# Recognising an exposed strand on a DUF35 protein

An exposed β-strand poses a problem of specificity. Its backbone offers hydrogen bonds that water, or almost any other strand, could satisfy, so a binder must distinguish itself through its side chains. In this case the target was a DUF35 domain-containing protein from Alphaproteobacteria, whose site mixed hydrophobic residues with charges of both signs.

Target sequence: MSATTIIDTAPLGALIRYTDGSPKPPARFTKKLAAWERSNGVGRLVKKEPPRAYPTWTAPASFTLHEGNFSSDGVILVTIMRSHSADSRLIFEVAEEPKPGQVLVLLDFGGNTELLHLAESIAAADLWIAREGYRNARLEIVGAEDGDRAGGADQAA

Starting minibinder, 84 residues long: GKLSPEDRNLPSYWEIRKNVREIKDGGEFVKKGFILVYVDDDGDYYLEYEELEKKSDDYSEKDQKKAEKRAEKLIEKALDKILN

All structures and outcomes here were computed rather than measured, and real binding may differ.

At the start, the binder's first strand and the loop before it paired with the target's backbone from Leu77 to Ser85. Its second and third strands met target Phe109 and Tyr134, and its helix lay against target Phe70, Val78 and Ile80. Each round introduced mutations into the best design so far, the incumbent, and was judged against it.

## The paired strand and the preceding loop

Round 1 introduced R17N, and the expectation was weaker binding. Binder Arg17 had paired with the backbone of target Thr79, rested against Met81 and formed a salt bridge with Glu114, at the price of lying near target Lys47. With asparagine, the binder could not be placed reliably. A short, neutral amide probably gave up more in reach and attraction than it saved in repulsion. The starting design stayed.

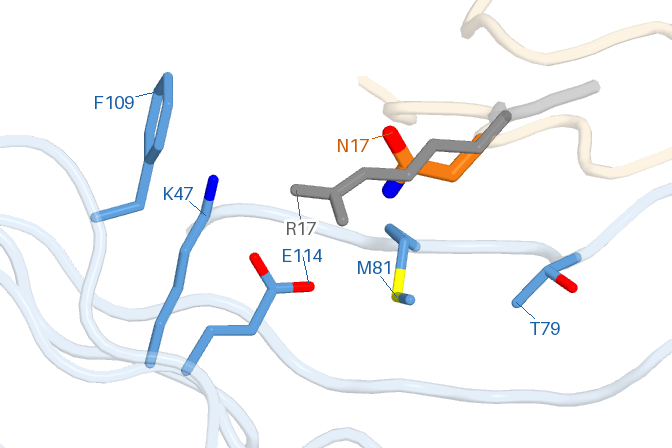
R17N beside target Lys47, Thr79, Met81 and Glu114, with the old side chain in gray, the new one in orange and target residues in blue. Dashes in these pictures mark polar contacts in a single prediction; the text follows the consensus of the predictions, so the two can differ.

Round 2 combined Y13R and E15D; in summary, predicted binding moved in neither direction. Both binder positions kept their backbone hydrogen bonds, to target Ser83 and Met81 respectively. The new arginine approached the like charge of target Arg52, while the shorter acid lost the salt bridge to target Lys47 and gained a hydrogen bond to Ser83. The pairing apparently tolerated these exchanges, but neither was kept.

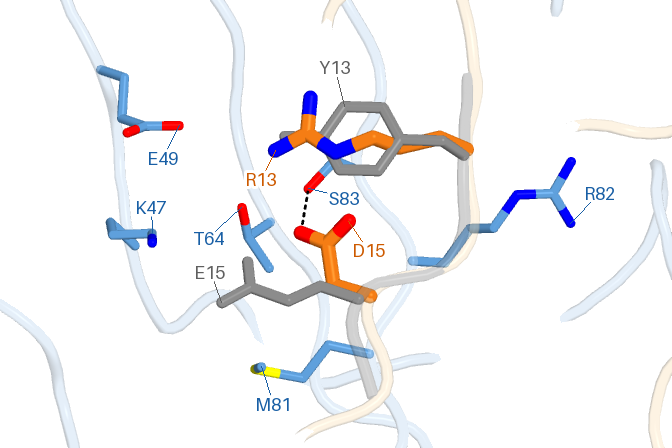
E15D and Y13R, with target Lys47, Glu49, Met81 and Ser83.

Round 3 concerned N19Y, which was predicted to help binding. Binder Asn19 had used its side chain to hydrogen-bond to the backbone of target Ile76 and Leu77. Tyrosine gave that up but preserved the main-chain pairing and packing with Leu77, which binder Arg21 now touched as well. An aromatic ring plausibly suited this hydrophobic stretch better than an amide that is costly to dehydrate. The variant became the incumbent.

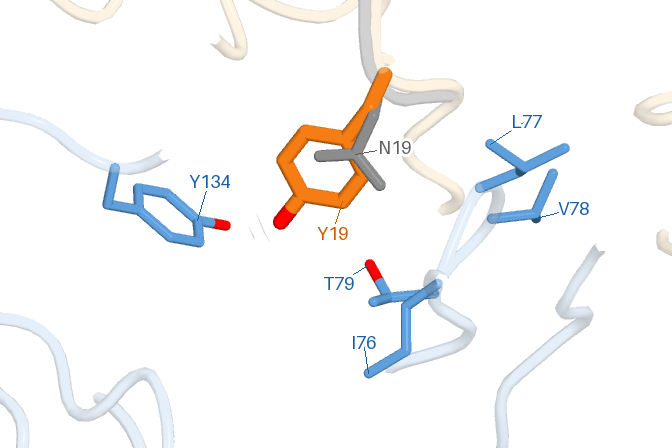
N19Y, with target Ile76, Leu77, Val78 and Tyr134.

In round 4, E6K was expected to weaken binding greatly. Binder Glu6, in the loop before the first strand, had only grazed target Tyr54 and Trp57, yet the lysine variant yielded no dependable complex. Such faint contacts did not explain the loss. Glutamate was retained.

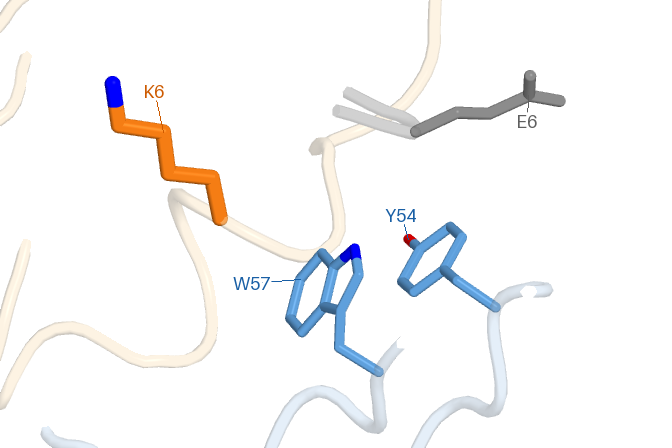
E6K laid onto the incumbent's pose, near target Tyr54 and Trp57.

For R17D, in round 5, the direction of modelled binding was steeply downward. No trustworthy arrangement replaced the one in which binder Arg17 lay across target Met81 and reached Glu114. Aspartate might have complemented target Lys47, but it would also have faced Glu114 with a like charge. Together with round 1, this suggested a need for length and positive charge, and arginine stayed.

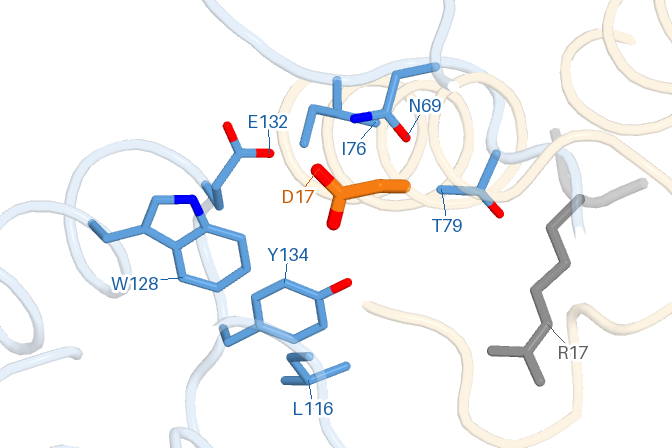
R17D laid onto the incumbent's pose, with target residues including Ile76, Thr79, Glu132 and Tyr134.

## Side chains across the binder's sheet

Round 6 turned to K31L, which hurt predicted binding. On the second strand, binder Lys31 had formed a salt bridge with target Glu132 and a hydrogen bond to the backbone of Ile76. Leucine kept the backbone link to target Gly133 and the contact with Tyr134, but could make neither side-chain bond. The charged tip therefore seemed to be the useful part of the lysine, and the mutation was dropped.

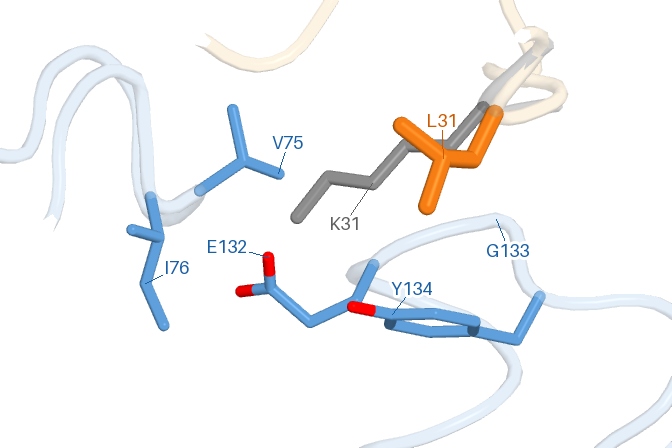
K31L, with target Ile76, Glu132, Gly133 and Tyr134.

Round 7 paired Y19N with F34E, and the forecast was much weaker binding. The first mutation undid the earlier gain beside target Leu77. The second put a carboxylate where binder Phe34 had met target Phe109, and the resulting complex was too uncertain to interpret. Replacing an aromatic contact with a charge probably added to the cost of the reversion, although F34E was never tested alone. Both were discarded.

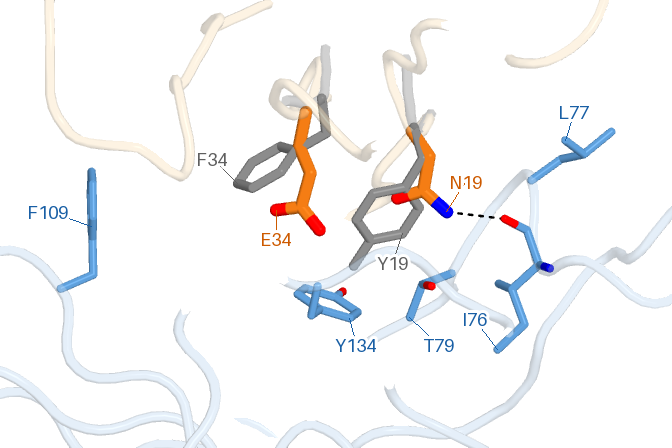
Y19N and F34E, with target Leu77, Phe109 and Tyr134.

With I16K in round 8, computed binding went sharply down. Binder Ile16, on the first strand, had made only glancing contact with target Val78 and Thr79, so lost contacts hardly explained why the variant had no well-defined position. As a β-branched hydrophobic residue, isoleucine may have supported the binder's own strand and core. It remained in place.

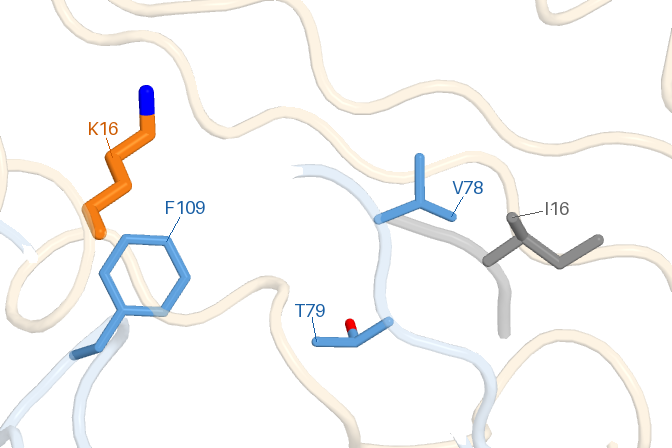
I16K laid onto the incumbent's pose, with target Val78, Thr79 and Phe109.

The subject of round 9 was S12R with W14I, a pair predicted to harm binding severely. Binder Ser12 had lain lightly against target Arg82 and Ser83, while binder Trp14 had covered target Glu67, Ile80 and Arg82. The variant could not be positioned with confidence and was set aside. Losing the broad indole, bringing a positive charge near Arg82, or both could have been responsible.

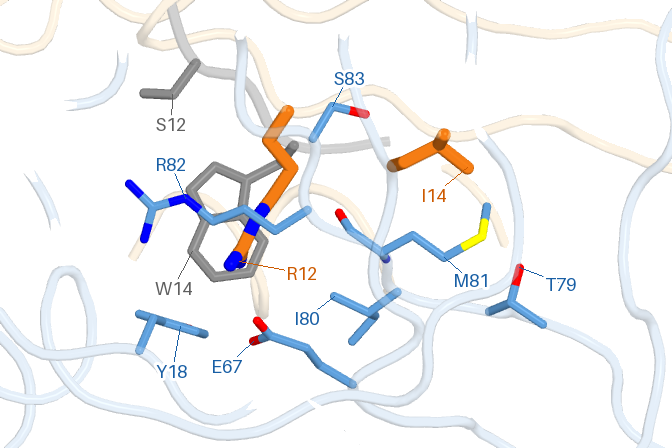
S12R and W14I laid onto the incumbent's pose, with target Glu67, Ile80, Arg82 and Ser83.

In round 10, P11D and F29Y were expected to leave binding essentially unchanged. In the binder's loop, Asp11 kept proline's backbone hydrogen bonding to target Ser85, though it sat near the like charge of Asp87. On the second strand, binder Tyr29 merely brushed target Gly133, as phenylalanine had. Neither side chain appeared to contribute much, and the incumbent stood.

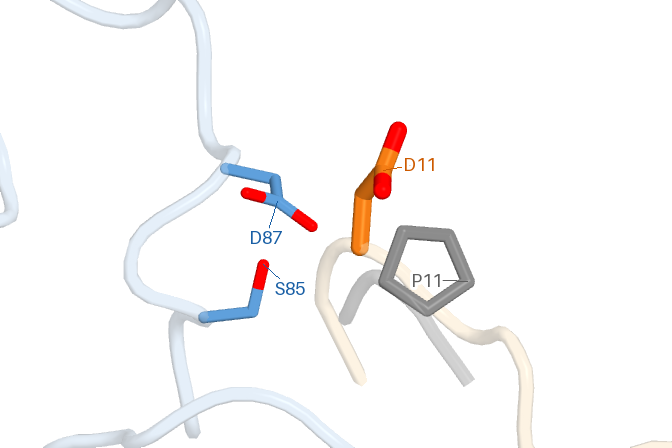
P11D, with target Ser85 and Asp87.

Round 11 joined Y13N to I16Q, and the predicted direction was strongly downward. Binder Tyr13 had paired with and leaned against target Ser83, whereas binder Ile16 had scarcely reached the target. The variant gave no reliable complex and was rejected. Arginine had been tolerated at position 13 and lysine had not at 16, so suspicion fell on the loss of isoleucine, but asparagine's poor strand-forming tendency could also have mattered.

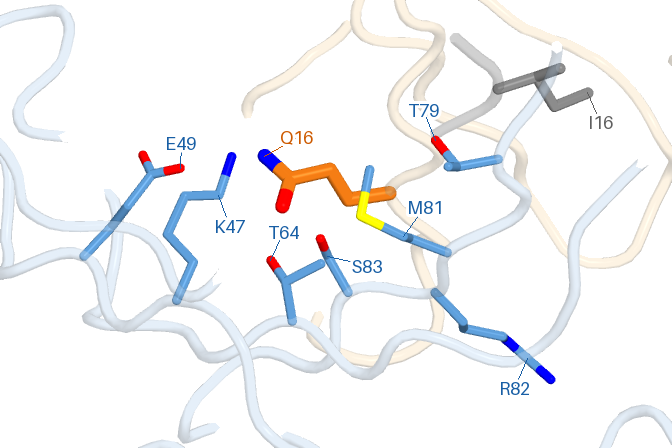
I16Q laid onto the incumbent's pose, with target residues including Thr79, Met81 and Ser83.

Round 12 brought E50K, which reduced modelled binding. Binder Glu50, on the third strand, had rested against target Phe109. The variant docked differently, with its Lys50 forming a salt bridge to target Glu132 and pairing with the backbone of target Leu77, previously the partner of binder Tyr19. These attractive contacts belonged to an arrangement that was apparently poorer overall, and the mutation was not kept.

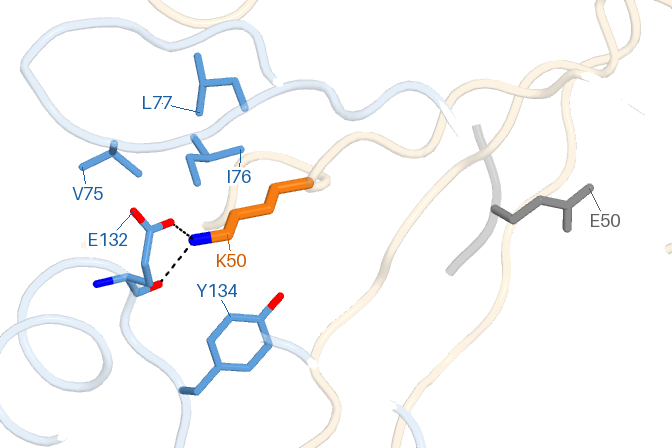
E50K, with the old binder laid onto the new pose beside target Leu77, Glu132 and Tyr134.

For P11L and E15K, in round 13, the expectation was a large loss of binding. Binder Pro11 had bonded through its backbone to target Ser85, and binder Glu15 had engaged target Lys47, Met81 and Ser83. No convincing placement survived, and both mutations were dropped. Since round 2 had tolerated losing the Lys47 salt bridge, repulsion between lysines was a likelier cause than the missing bridge. Removing proline might also have loosened the loop.

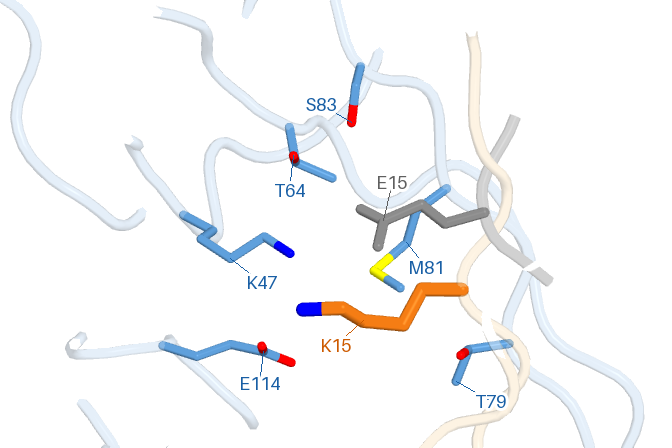
E15K laid onto the incumbent's pose, with target Lys47, Met81, Ser83 and Glu114.

## The paired strand and the neighbouring helix

Round 14 made the single mutation K18Y, and predicted binding moved sharply upward. Binder Lys18 had lain against target Val78, whereas tyrosine only skimmed Leu77 and Val78. The binder shifted, however: its Val20 met target Ile76, and its Arg21 left Leu77 to pair with the backbone of target Val75. Binder Trp14 traded packing against target Glu67 and Ile80 for a hydrogen bond to Glu67.

The benefit thus seemed indirect. Tyrosine favors β-structure and may have helped the strand settle into a longer pairing. This variant became the incumbent.

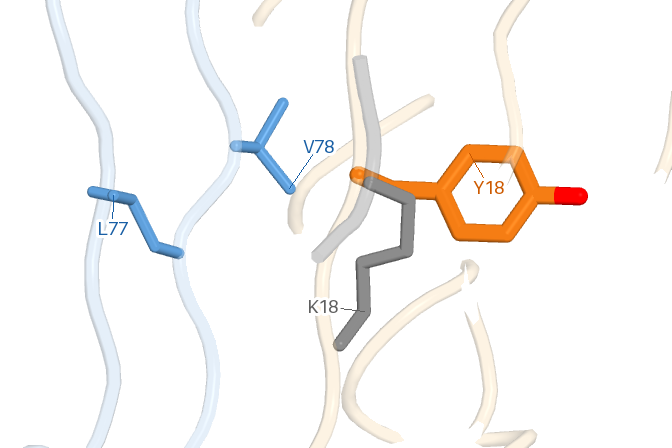
K18Y, with target Leu77 and Val78.

Round 15 concerned P11D together with A67L, which helped computed binding. Binder Asp11 retained the backbone pairing with target Ser85 but lost proline's contacts with Asp87 and Ser88. In the helix, binder Ala67 had hardly reached target Ile76, and the longer leucine packed against it. Added hydrophobic contact was the more plausible source of the gain, given the neutral result involving P11D in round 10, but neither mutation was isolated. Both were carried forward.

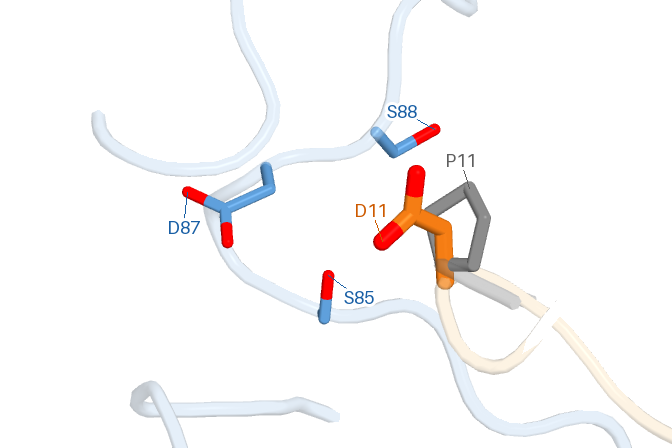
P11D, with target Ser85, Asp87 and Ser88.

In round 16, G43P and I82S were forecast to weaken binding substantially. Binder position 43 lost its slight contact with target Arg38. Binder Ile82 had covered target Ile80, while serine only grazed Ala34, and the binder shifted so that its Val20 left target Ile76. Removing a hydrophobic contact from the helix and forcing proline into the third strand were both credible causes. The incumbent was unchanged.

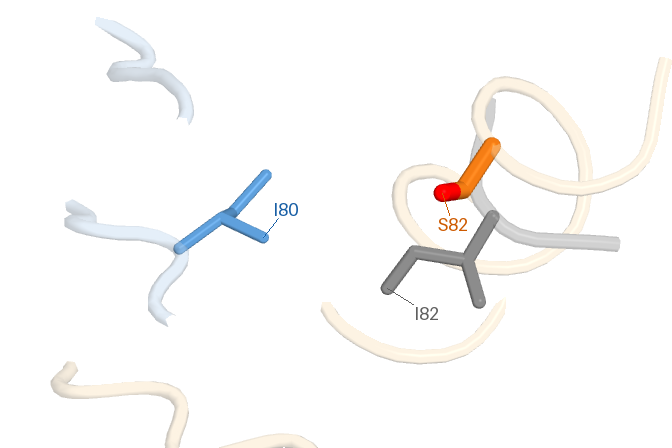
I82S, with target Ile80.

For Y13L and K55A, in round 17, the prediction showed no clear movement in binding. Binder Leu13 reproduced tyrosine's pairing and packing with target Ser83, and binder Ala55 gave up only a marginal contact with target Ala157. Nearby, binder Trp14 regained packing while hydrogen bonds to target Glu67, Arg82 and Ser85 disappeared. Position 13 seemed not to require a ring, but the pair was not adopted.

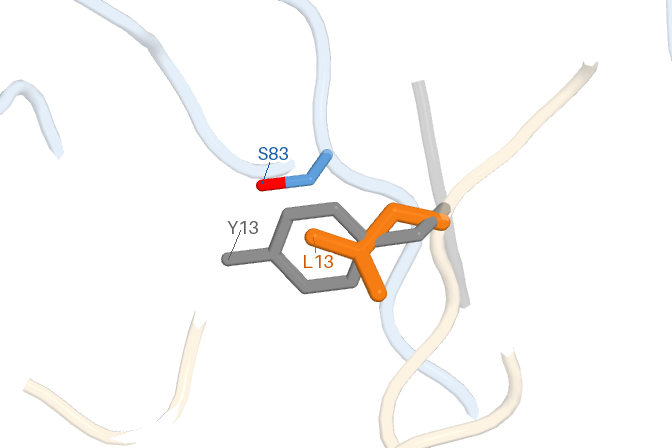
Y13L, with target Ser83.

Round 18 turned to I16Y and R70L, which badly hurt predicted binding. Binder Tyr16 reached target Ile80, a contact that isoleucine had lacked. In the helix, however, binder Arg70 had hydrogen-bonded to target Ser72, formed a salt bridge with Asp73 and lain along Ile76, and leucine held none of these. The binder shifted and lost its pairing with target Val75. Removing arginine offered a ready explanation, but every other replacement of Ile16 had also accompanied a large loss. Neither mutation was kept.

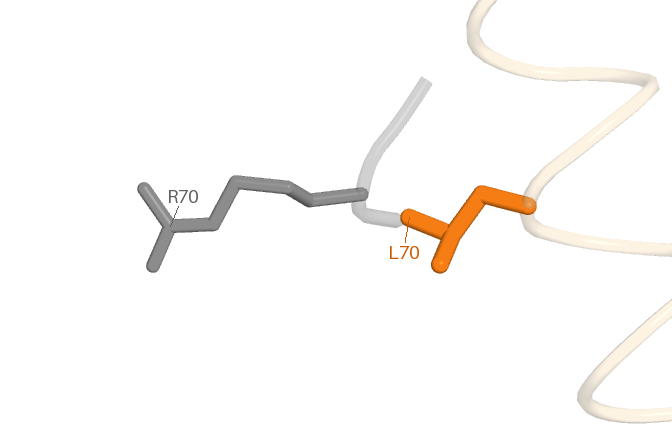
R70L, with the old binder laid onto the new pose and no target residue near enough to be drawn.

## The assembled interface

The best design was the incumbent from round 15, carrying P11D, K18Y, N19Y and A67L. Its interface was modelled with confidence, and its predicted binding was far better than that of the start.

Final sequence: GKLSPEDRNLDSYWEIRYYVREIKDGGEFVKKGFILVYVDDDGDYYLEYEELEKKSDDYSEKDQKKLEKRAEKLIEKALDKILN

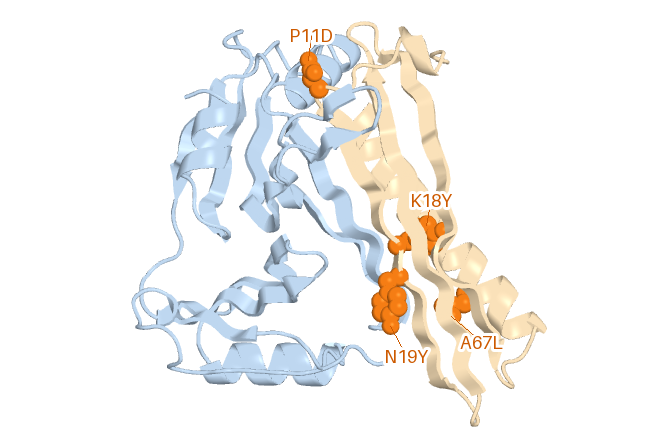
The final complex, with the target in pale blue, the binder in pale orange and side chains that differ from the start as orange spheres.

The predictions favored a long strand pairing, with binder residues 11 to 21 running against target Ser85 to Val75. Along it, the clearest preferences were tyrosine at binder positions 18 and 19, beside the hydrophobic target Leu77 and Val78, and arginine at 17, reaching across target Met81 to Glu114. Binder Ile16 also appeared worth preserving, as did Trp14 on less direct evidence. Positions 11, 13 and 15 accepted some substitutions that left the overall pairing in place.

The favored design also used its helix to cover target Phe70, Ile76, Val78 and Ile80 with hydrophobic side chains, including binder Leu67, Leu74, Ala78 and Ile82, while binder Arg70 complemented target Ser72 and Asp73. These assignments rested on contacts and paired mutations.

The predictions disfavored short neutral or acidic residues at binder position 17 and lysine at 16. Less certainly, they argued against positive charge at 12 or 15, leucine at 70 and a small polar residue at 82. In the earlier pose they also preferred keeping binder Glu6, Lys31, Glu50 and probably Phe34. Overall, they favored extended backbone pairing, hydrophobic cover beside it and matching charges at its margins.